# Reshaping an antibody interface on a fimbrial adhesion protein

The starting design is an antibody Fv that sits across several surface loops of its target, a fimbrial-type adhesion domain-containing protein from Pseudomonadota. Every structure and binding effect here is computed, not measured.

Target: MPTQNVLLQDTPLGKFRGVGSTAGTKTFQVRIDNCPKGFNQISYKLSPVGGVIAGSPGVLPLEAGSTVSGVSIRITDSQGAPAAFDTATKVEGYDKEAGGSYSIPMQASYIQTDATMKPGTVKGSLNVVLEYQ

Starting design: VH: EVQLQESGPSLVKPSQTLSLTCSVTGDSISSNNISWIRKFPGNKLEYMGYIEGGGNTKYHPSLKSRISITRDTSKNQHYLQLSSVTTEDTATYYCANNYLNYWGEGTLVTVSA VL: DIVLTQSPATLSVTPGDSVSLSCRASQSVGIFLHWYQQKSHESPRLLIKYASTSVSGIPSRFSGSGSGTDFTLSINSVETEDFGMYFCQQTYGFIVTFGGGTKLEIK

The two are predicted to dock like this:
Amino acid sequence: MPTQNVLLQDTPLGKFRGVGSTAGTKTFQVRIDNCPKGFNQISYKLSPVGGVIAGSPGVLPLEAGSTVSGVSIRITDSQGAPAAFDTATKVEGYDKEAGGSYSIPMQASYIQTDATMKPGTVKGSLNVVLEYQ
Amino acid sequence: EVQLQESGPSLVKPSQTLSLTCSVTGDSISSNNISWIRKFPGNKLEYMGYIEGGGNTKYHPSLKSRISITRDTSKNQHYLQLSSVTTEDTATYYCANNYLNYWGEGTLVTVSA
Amino acid sequence: DIVLTQSPATLSVTPGDSVSLSCRASQSVGIFLHWYQQKSHESPRLLIKYASTSVSGIPSRFSGSGSGTDFTLSINSVETEDFGMYFCQQTYGFIVTFGGGTKLEIK
Repeated sequence: MPTQNVLLQDTPLGKFRGVGSTAGTKTFQVRIDNCPKGFNQISYKLSPVGGVIAGSPGVLPLEAGSTVSGVSIRITDSQGAPAAFDTATKVEGYDKEAGGSYSIPMQASYIQTDATMKPGTVKGSLNVVLEYQ
Repeated sequence: EVQLQESGPSLVKPSQTLSLTCSVTGDSISSNNISWIRKFPGNKLEYMGYIEGGGNTKYHPSLKSRISITRDTSKNQHYLQLSSVTTEDTATYYCANNYLNYWGEGTLVTVSA
Repeated sequence: DIVLTQSPATLSVTPGDSVSLSCRASQSVGIFLHWYQQKSHESPRLLIKYASTSVSGIPSRFSGSGSGTDFTLSINSVETEDFGMYFCQQTYGFIVTFGGGTKLEIK
């Protein structure tokens, strides 16, 4: 799949209200293009680059070169539920006869992960892995 | 796929600092995202903390005053230091990737006078 | 910390039996509950993630169920290689915790 970039706006540390609080939520679409016709279903998995940070539902590990401390990025579905990484989720509306392109709405937020925070750059990545049945 | 191996002394005296090394092979992203876990006598597991690709660490609150997790990216090695140990720190120590699906073999550290 | 209570502490079975192992959380963890097997002199092995999601390479006789506070690991037709320790683990809280374990032994 082609690379998608999601840019979150700079967010002051004063917006965080304790460990687990989020700020700077942005909606985005995971685009799944050129799906082949003829399968019974297609599913996607979200696989964070660098693994899953233990004890942090939906939170991406920060890439090397990030300079922030005590803040990370949380991925949720459109209803705000934390992503369950490496779990197959059906692409709703797949047309077996036509295939096509699909968009999955999601959210990304900054999340406070420690009581002590230092400002800095924040970058995380995840892969979208498709499964066909 | 990630291969991990713990090394260090098997015996440490009370009040000293326990120091362990985790040697990691695999892709560089997996090698930079490492957790430490210990298993006490009686089969109780404790997640001690982690370091991530950006260099940030997170520690179990009960250990926060005594623990340090560091790394040397040029050697693909991670280091655990636990200061002021007591006999209650006797355990088998593991390093693992942050998915916790690749674990080292573990190393038993006994704290005894 | 979120406390995970596993029961029974020991479960003695004959190969071929089907068994269920319980894990109860002190507060809701949603589906962020995982199961591990650890045989003697081995490292833990991930069996089930996110309460019920199968892990590649794990025999289909292992299955998980539950959400919130009550979770079950089921083993249909226990085989001799299945004897050992079983741990649940939660990753909902910012501090990962494990259950005390259930020992599955031959009897």

Binder residues are marked HC (heavy chain) or LC (light chain), and unmarked residues belong to the target. Numbering is sequential along each chain, not by an antibody scheme.

The HC covers target G50 to I53 and reaches L62. The LC lies over A54 to P57, flanked by V19 and A84 to D86. Many hydrogen bonds go to the target's backbone.

## Step 1: HC N33V

HC N33, in CDR-H1, rests against target G50. What does valine do here?

The substitution is predicted to stabilize the complex and becomes the running best. HC V33 contacts G51 and LC Y50 picks up T87, although HC G54 loses its backbone hydrogen bond to L62. A compact nonpolar group probably suits these target glycines better than an amide.

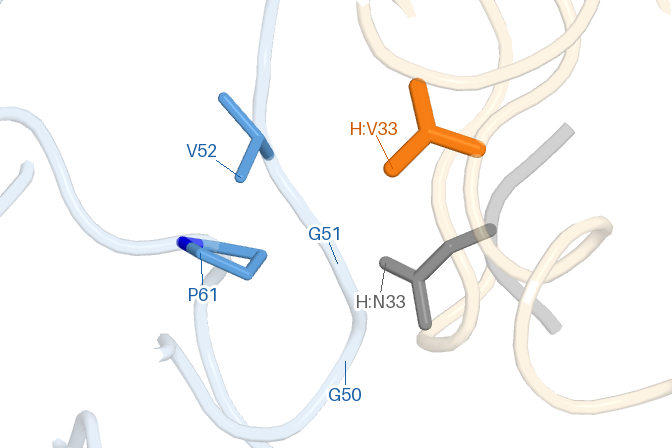
HC N33V, with the old side chain gray, the new one orange, and target G50, G51, V52 and P61 blue. Here and below, any dashes link polar atoms that lie close in one sampled model; the text goes by what most predictions agree on, which may be fewer bonds.

## Step 2: HC E52H, LC T91A, LC F94E

HC E52, in CDR-H2, touches P61 and hydrogen-bonds to the L62 backbone. In CDR-L3, LC T91 skims A54 to P57, while LC F94 contacts V19, G20 and I111 and shares a backbone hydrogen bond with G55. How do histidine, alanine and glutamate fare?

They bring a large predicted gain, and all are carried forward. HC H52 lies against P61 and L62, LC A91 stays in faint contact, and LC E94 touches V19 and hydrogen-bonds to S56. HC V33 adds V52 and I53, and HC L100 adds A54. Closer nonpolar packing may explain the gain, but no single substitution can take the credit.

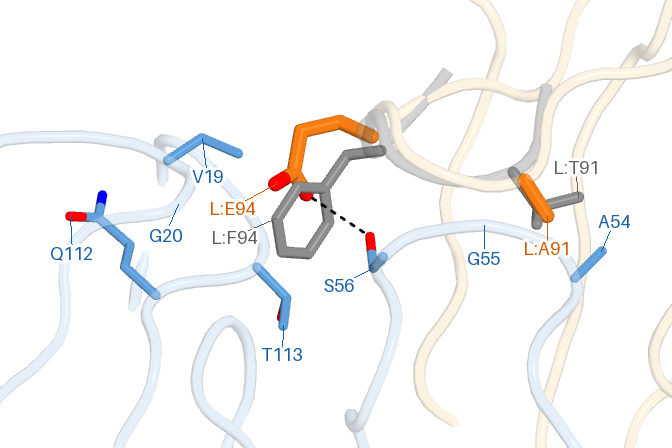
LC F94E and LC T91A with target V19, G20, A54, G55 and S56.

## Step 3: HC G53A, LC F32V, LC G93L

HC G53 grazes L62 and A64. LC F32, in CDR-L1, covers P57, P82 and A84, and LC G93 shares a backbone hydrogen bond with S56. What if both glycines grow and the ring becomes valine?

The variant ranks far below the running best and cannot be placed reliably. Lost ring packing or crowding at either glycine could be responsible.

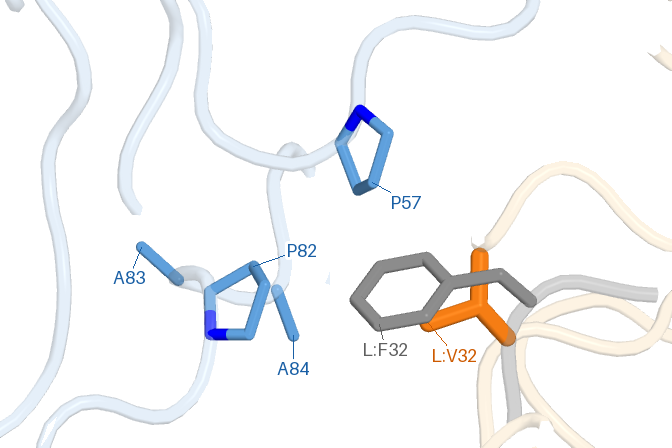
LC F32V beside target P57, P82, A83 and A84.

## Step 4: HC Y50L, HC Y99P, LC F32E

HC Y50 presses on I53, HC Y99 in CDR-H3 on V52 and D86, and LC F32 on P57, P82 and A84. How do leucine, proline and glutamate compare with these rings?

They are predicted to destabilize the complex strongly. HC L50 still meets I53, but HC P99 keeps only V52 and LC E32 only P57. HC V33 loses I53 as HC H52 gains it, HC L100 leaves A54, and HC K58 moves its hydrogen bond from T113 to S56. The rings probably supply broad packing that their replacements cannot.

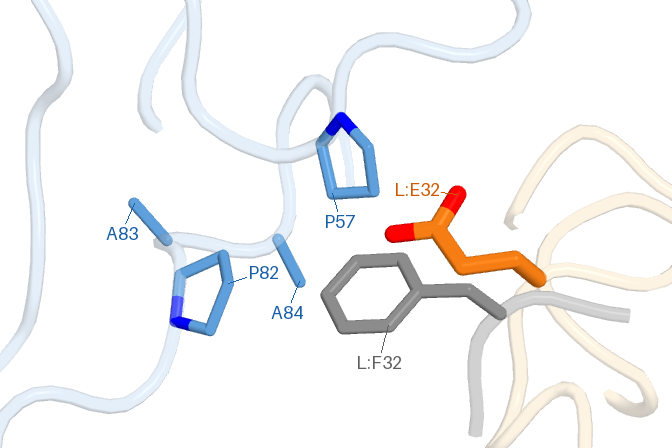
LC F32E beside target P57, P82, A83 and A84.

## Step 5: HC G54S, LC A91S

In the running best, HC G54 again shares a backbone hydrogen bond with L62, and LC A91 brushes A54 to P57. What does serine do at both sites?

The result is a large predicted loss, with no dependable binding geometry. Since the earlier LC T91 also carries a hydroxyl, a need for glycine at HC 54 is the likelier explanation, though it is not tested alone.

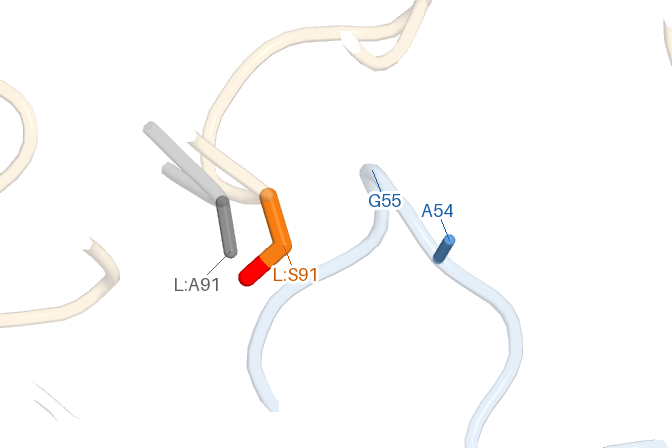
LC A91S near target A54 and G55.

## Step 6: HC V33S, LC I31P

HC V33 contacts G51, V52, I53 and P61, and its backbone hydrogen-bonds to G50. LC I31 only just reaches A84. What follows from serine and proline?

This pair ranks much lower, and its placement is uncertain. Serine may give up nonpolar packing, while proline could distort CDR-L1.

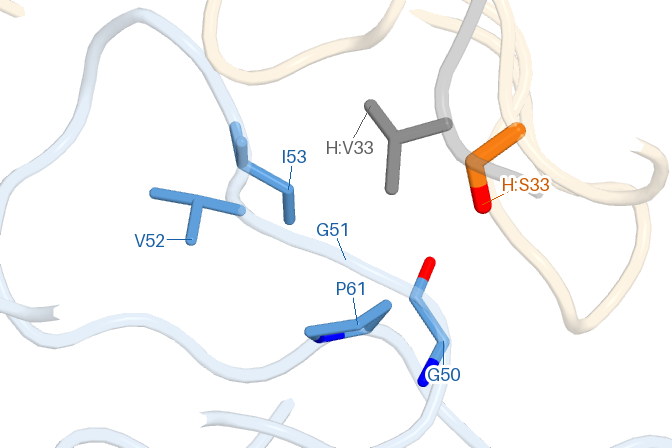
HC V33S overlaid on the earlier design's pose, with target G50 to I53 and P61.

## Step 7: HC Y50D, LC Y92T, LC E94T

HC Y50 leans on I53, LC Y92 skims S56 and P57, and LC E94 engages V19 and S56. How does the interface respond to an aspartate and two threonines?

Strong destabilization is predicted, and no trustworthy arrangement emerges. Placing a charge against hydrophobic I53 is one plausible cost.

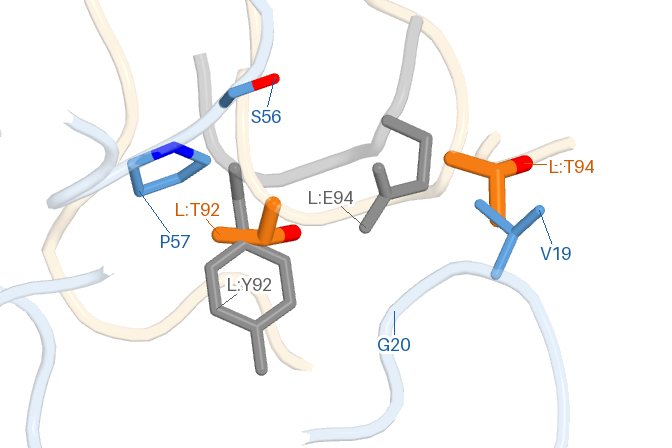
LC E94T and LC Y92T with target V19, G20, S56 and P57.

## Step 8: HC H52I, LC I31Y, LC Y92S

HC H52 sits against P61 and L62. LC I31 lightly touches A84, as LC Y92 does S56 and P57. Where do isoleucine, tyrosine and serine leave the design?

It ranks far lower, with its position on the target unresolved. Branched isoleucine may fit poorly where the flat histidine lies, but either LC substitution could also matter.

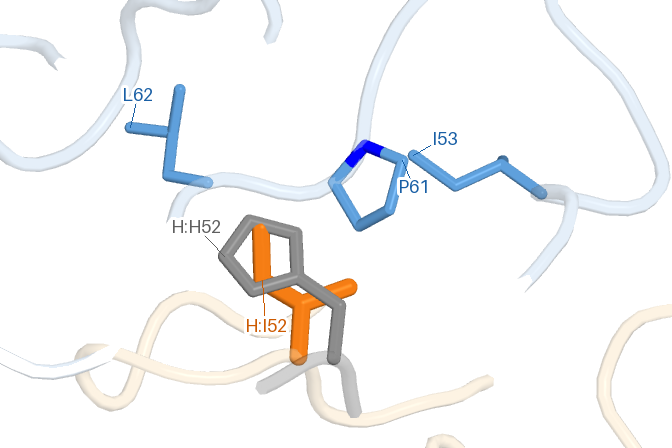
HC H52I overlaid on the earlier design's pose, with target I53, P61 and L62.

## Step 9: HC N98M, LC K49R, LC Y50T

Each original residue hydrogen-bonds to target backbone: HC N98 at V52, framework LC K49 at D86, and LC Y50, in CDR-L2, at F85. HC N98 also contacts G51 and V52, and LC Y50 covers A84, F85 and T87. What happens with methionine, arginine and threonine?

The predicted loss is large, and the complex cannot be modelled with confidence. Hydrogen bonds depend on reach and direction, so several may be disrupted together.

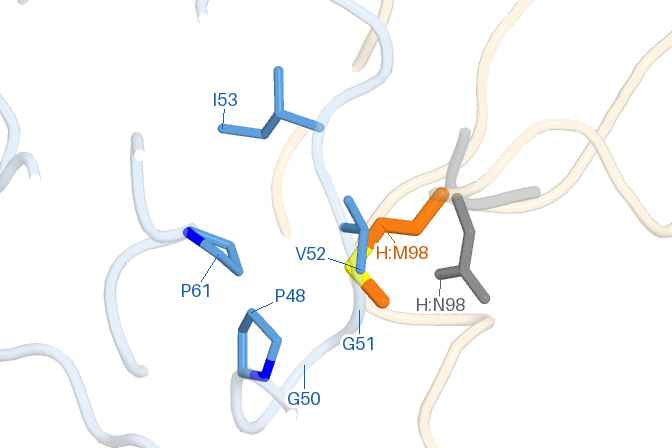
HC N98M overlaid on the earlier design's pose, with target P48, G50 to I53 and P61.

## Step 10: HC N56D, HC N98A, LC Y50F

HC N56 grazes L62 and V68 to G70, while HC N98 and LC Y50 bond to the V52 and F85 backbones. How do aspartate, alanine and phenylalanine perform?

The variant ranks lower than the running best. HC D56 stays peripheral, HC A98 touches V52, and LC F50 keeps A84 and T87. Both hydrogen bonds disappear, along with packing against G51 and F85, which suggests that the HC N98 amide or LC Y50 hydroxyl contributes.

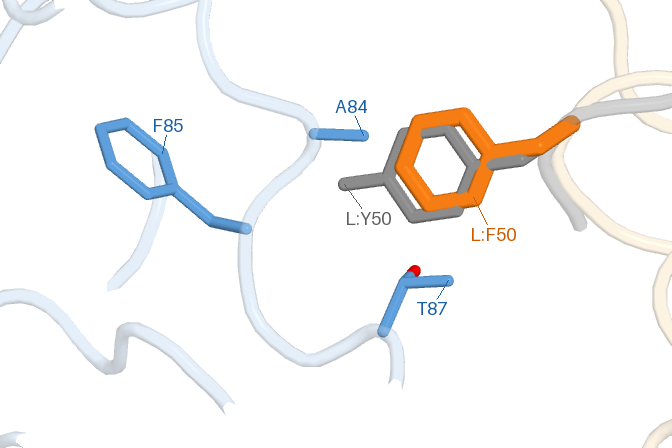
LC Y50F beside target A84, F85 and T87.

## Step 11: HC S30Y, HC N56D, HC Y99D

HC S30 brushes G50, HC N56 skirts L62 and V68 to G70, and HC Y99 rests on V52 and D86. What comes of a tyrosine and two aspartates?

They are predicted to destabilize the complex greatly, leaving no reliable structure to inspect. HC D99 would remove a ring and might repel target D86.

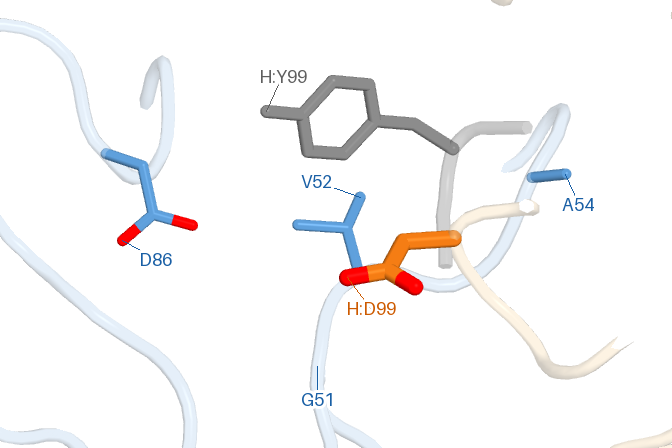
HC Y99D with target G51, V52, A54 and D86.

## Step 12: HC V33S, LC F32Y

HC V33 nestles against G51 to I53 and P61, and LC F32 against P57, P82 and A84. What if each is exchanged for a residue bearing a hydroxyl?

A large predicted loss follows, without a well-defined placement. HC V33S also appears in step 6, which makes it a suspect, but LC F32Y cannot be cleared.

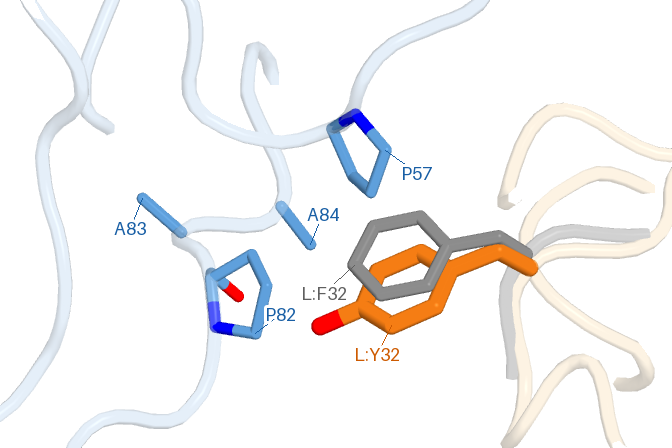
LC F32Y overlaid on the earlier design's pose, with target P57 and P82 to A84.

## Step 13: LC G93A, LC E94L

LC G93 bonds backbone to backbone with S56, while LC E94 hydrogen-bonds to S56 and touches V19. What do alanine and leucine do here?

The pair ranks higher and becomes the running best. LC A93 preserves the backbone bond, and LC L94 keeps V19 but gives up the bond to S56. Leucine may be a better neighbour for nonpolar V19 than a carboxylate, although the contacts alone do not explain the gain.

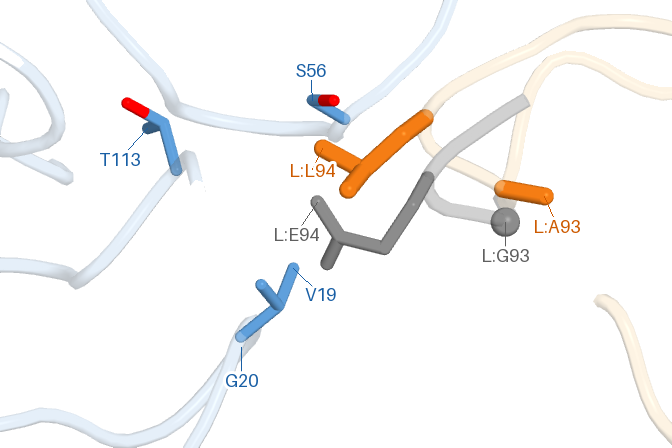
LC E94L and LC G93A with target V19, G20, S56 and T113.

## Step 14: LC A93H, LC L94T

LC A93 holds the backbone bond to S56, and LC L94 meets V19. How do histidine and threonine compare?

They produce a large predicted loss. LC H93 merely grazes G55, and LC T94 trades V19 packing for a backbone hydrogen bond with G55. HC N98 gains G51, but LC F32 loses A84 and LC Y50 loses T87. Bulk at LC 93, also present in step 3, may shift the LC's seating.

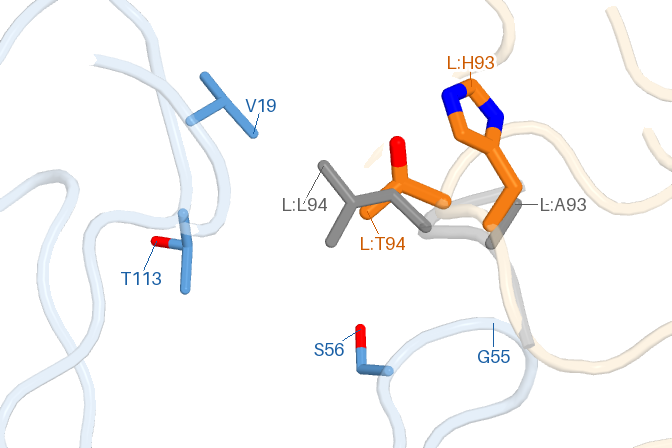
LC L94T and LC A93H with target V19, G55, S56 and T113.

## What this target wants from a binder

The overall best design comes from step 13 and ranks far higher than the start, with a confidently predicted interface. It carries HC N33V, HC E52H, LC T91A, LC G93A and LC F94L.

Final design: VH: EVQLQESGPSLVKPSQTLSLTCSVTGDSISSNVISWIRKFPGNKLEYMGYIHGGGNTKYHPSLKSRISITRDTSKNQHYLQLSSVTTEDTATYYCANNYLNYWGEGTLVTVSA VL: DIVLTQSPATLSVTPGDSVSLSCRASQSVGIFLHWYQQKSHESPRLLIKYASTSVSGIPSRFSGSGSGTDFTLSINSVETEDFGMYFCQQAYALIVTFGGGTKLEIK

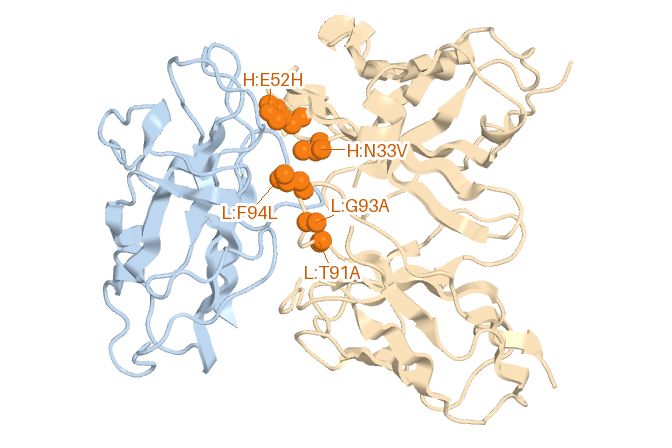
The final complex, with the target pale blue, the binder pale orange, and side chains that differ from the start as orange spheres.

The predictions favor nonpolar cover for the target's loops: compact HC V33 on G51 to I53, aliphatic HC L100 and LC V96 on A54, and LC L94 on V19. They also favor rings, with HC Y50 on I53, HC H52 on P61 and L62, HC Y99 on V52 and D86, and LC F32 on P57, P82 and A84. Polar groups are favored where they reach target backbone, as HC N98, HC K58, LC K49 and LC Y50 do.

Only HC N33V is tested alone, so the other preferences are inferred from combinations and contacts. Within that limit, the predictions favor keeping glycine at HC 53 and HC 54 and a small residue at LC 93. They argue against serine at HC 33, threonine at LC 94, and acidic replacements for the interface's aromatic rings.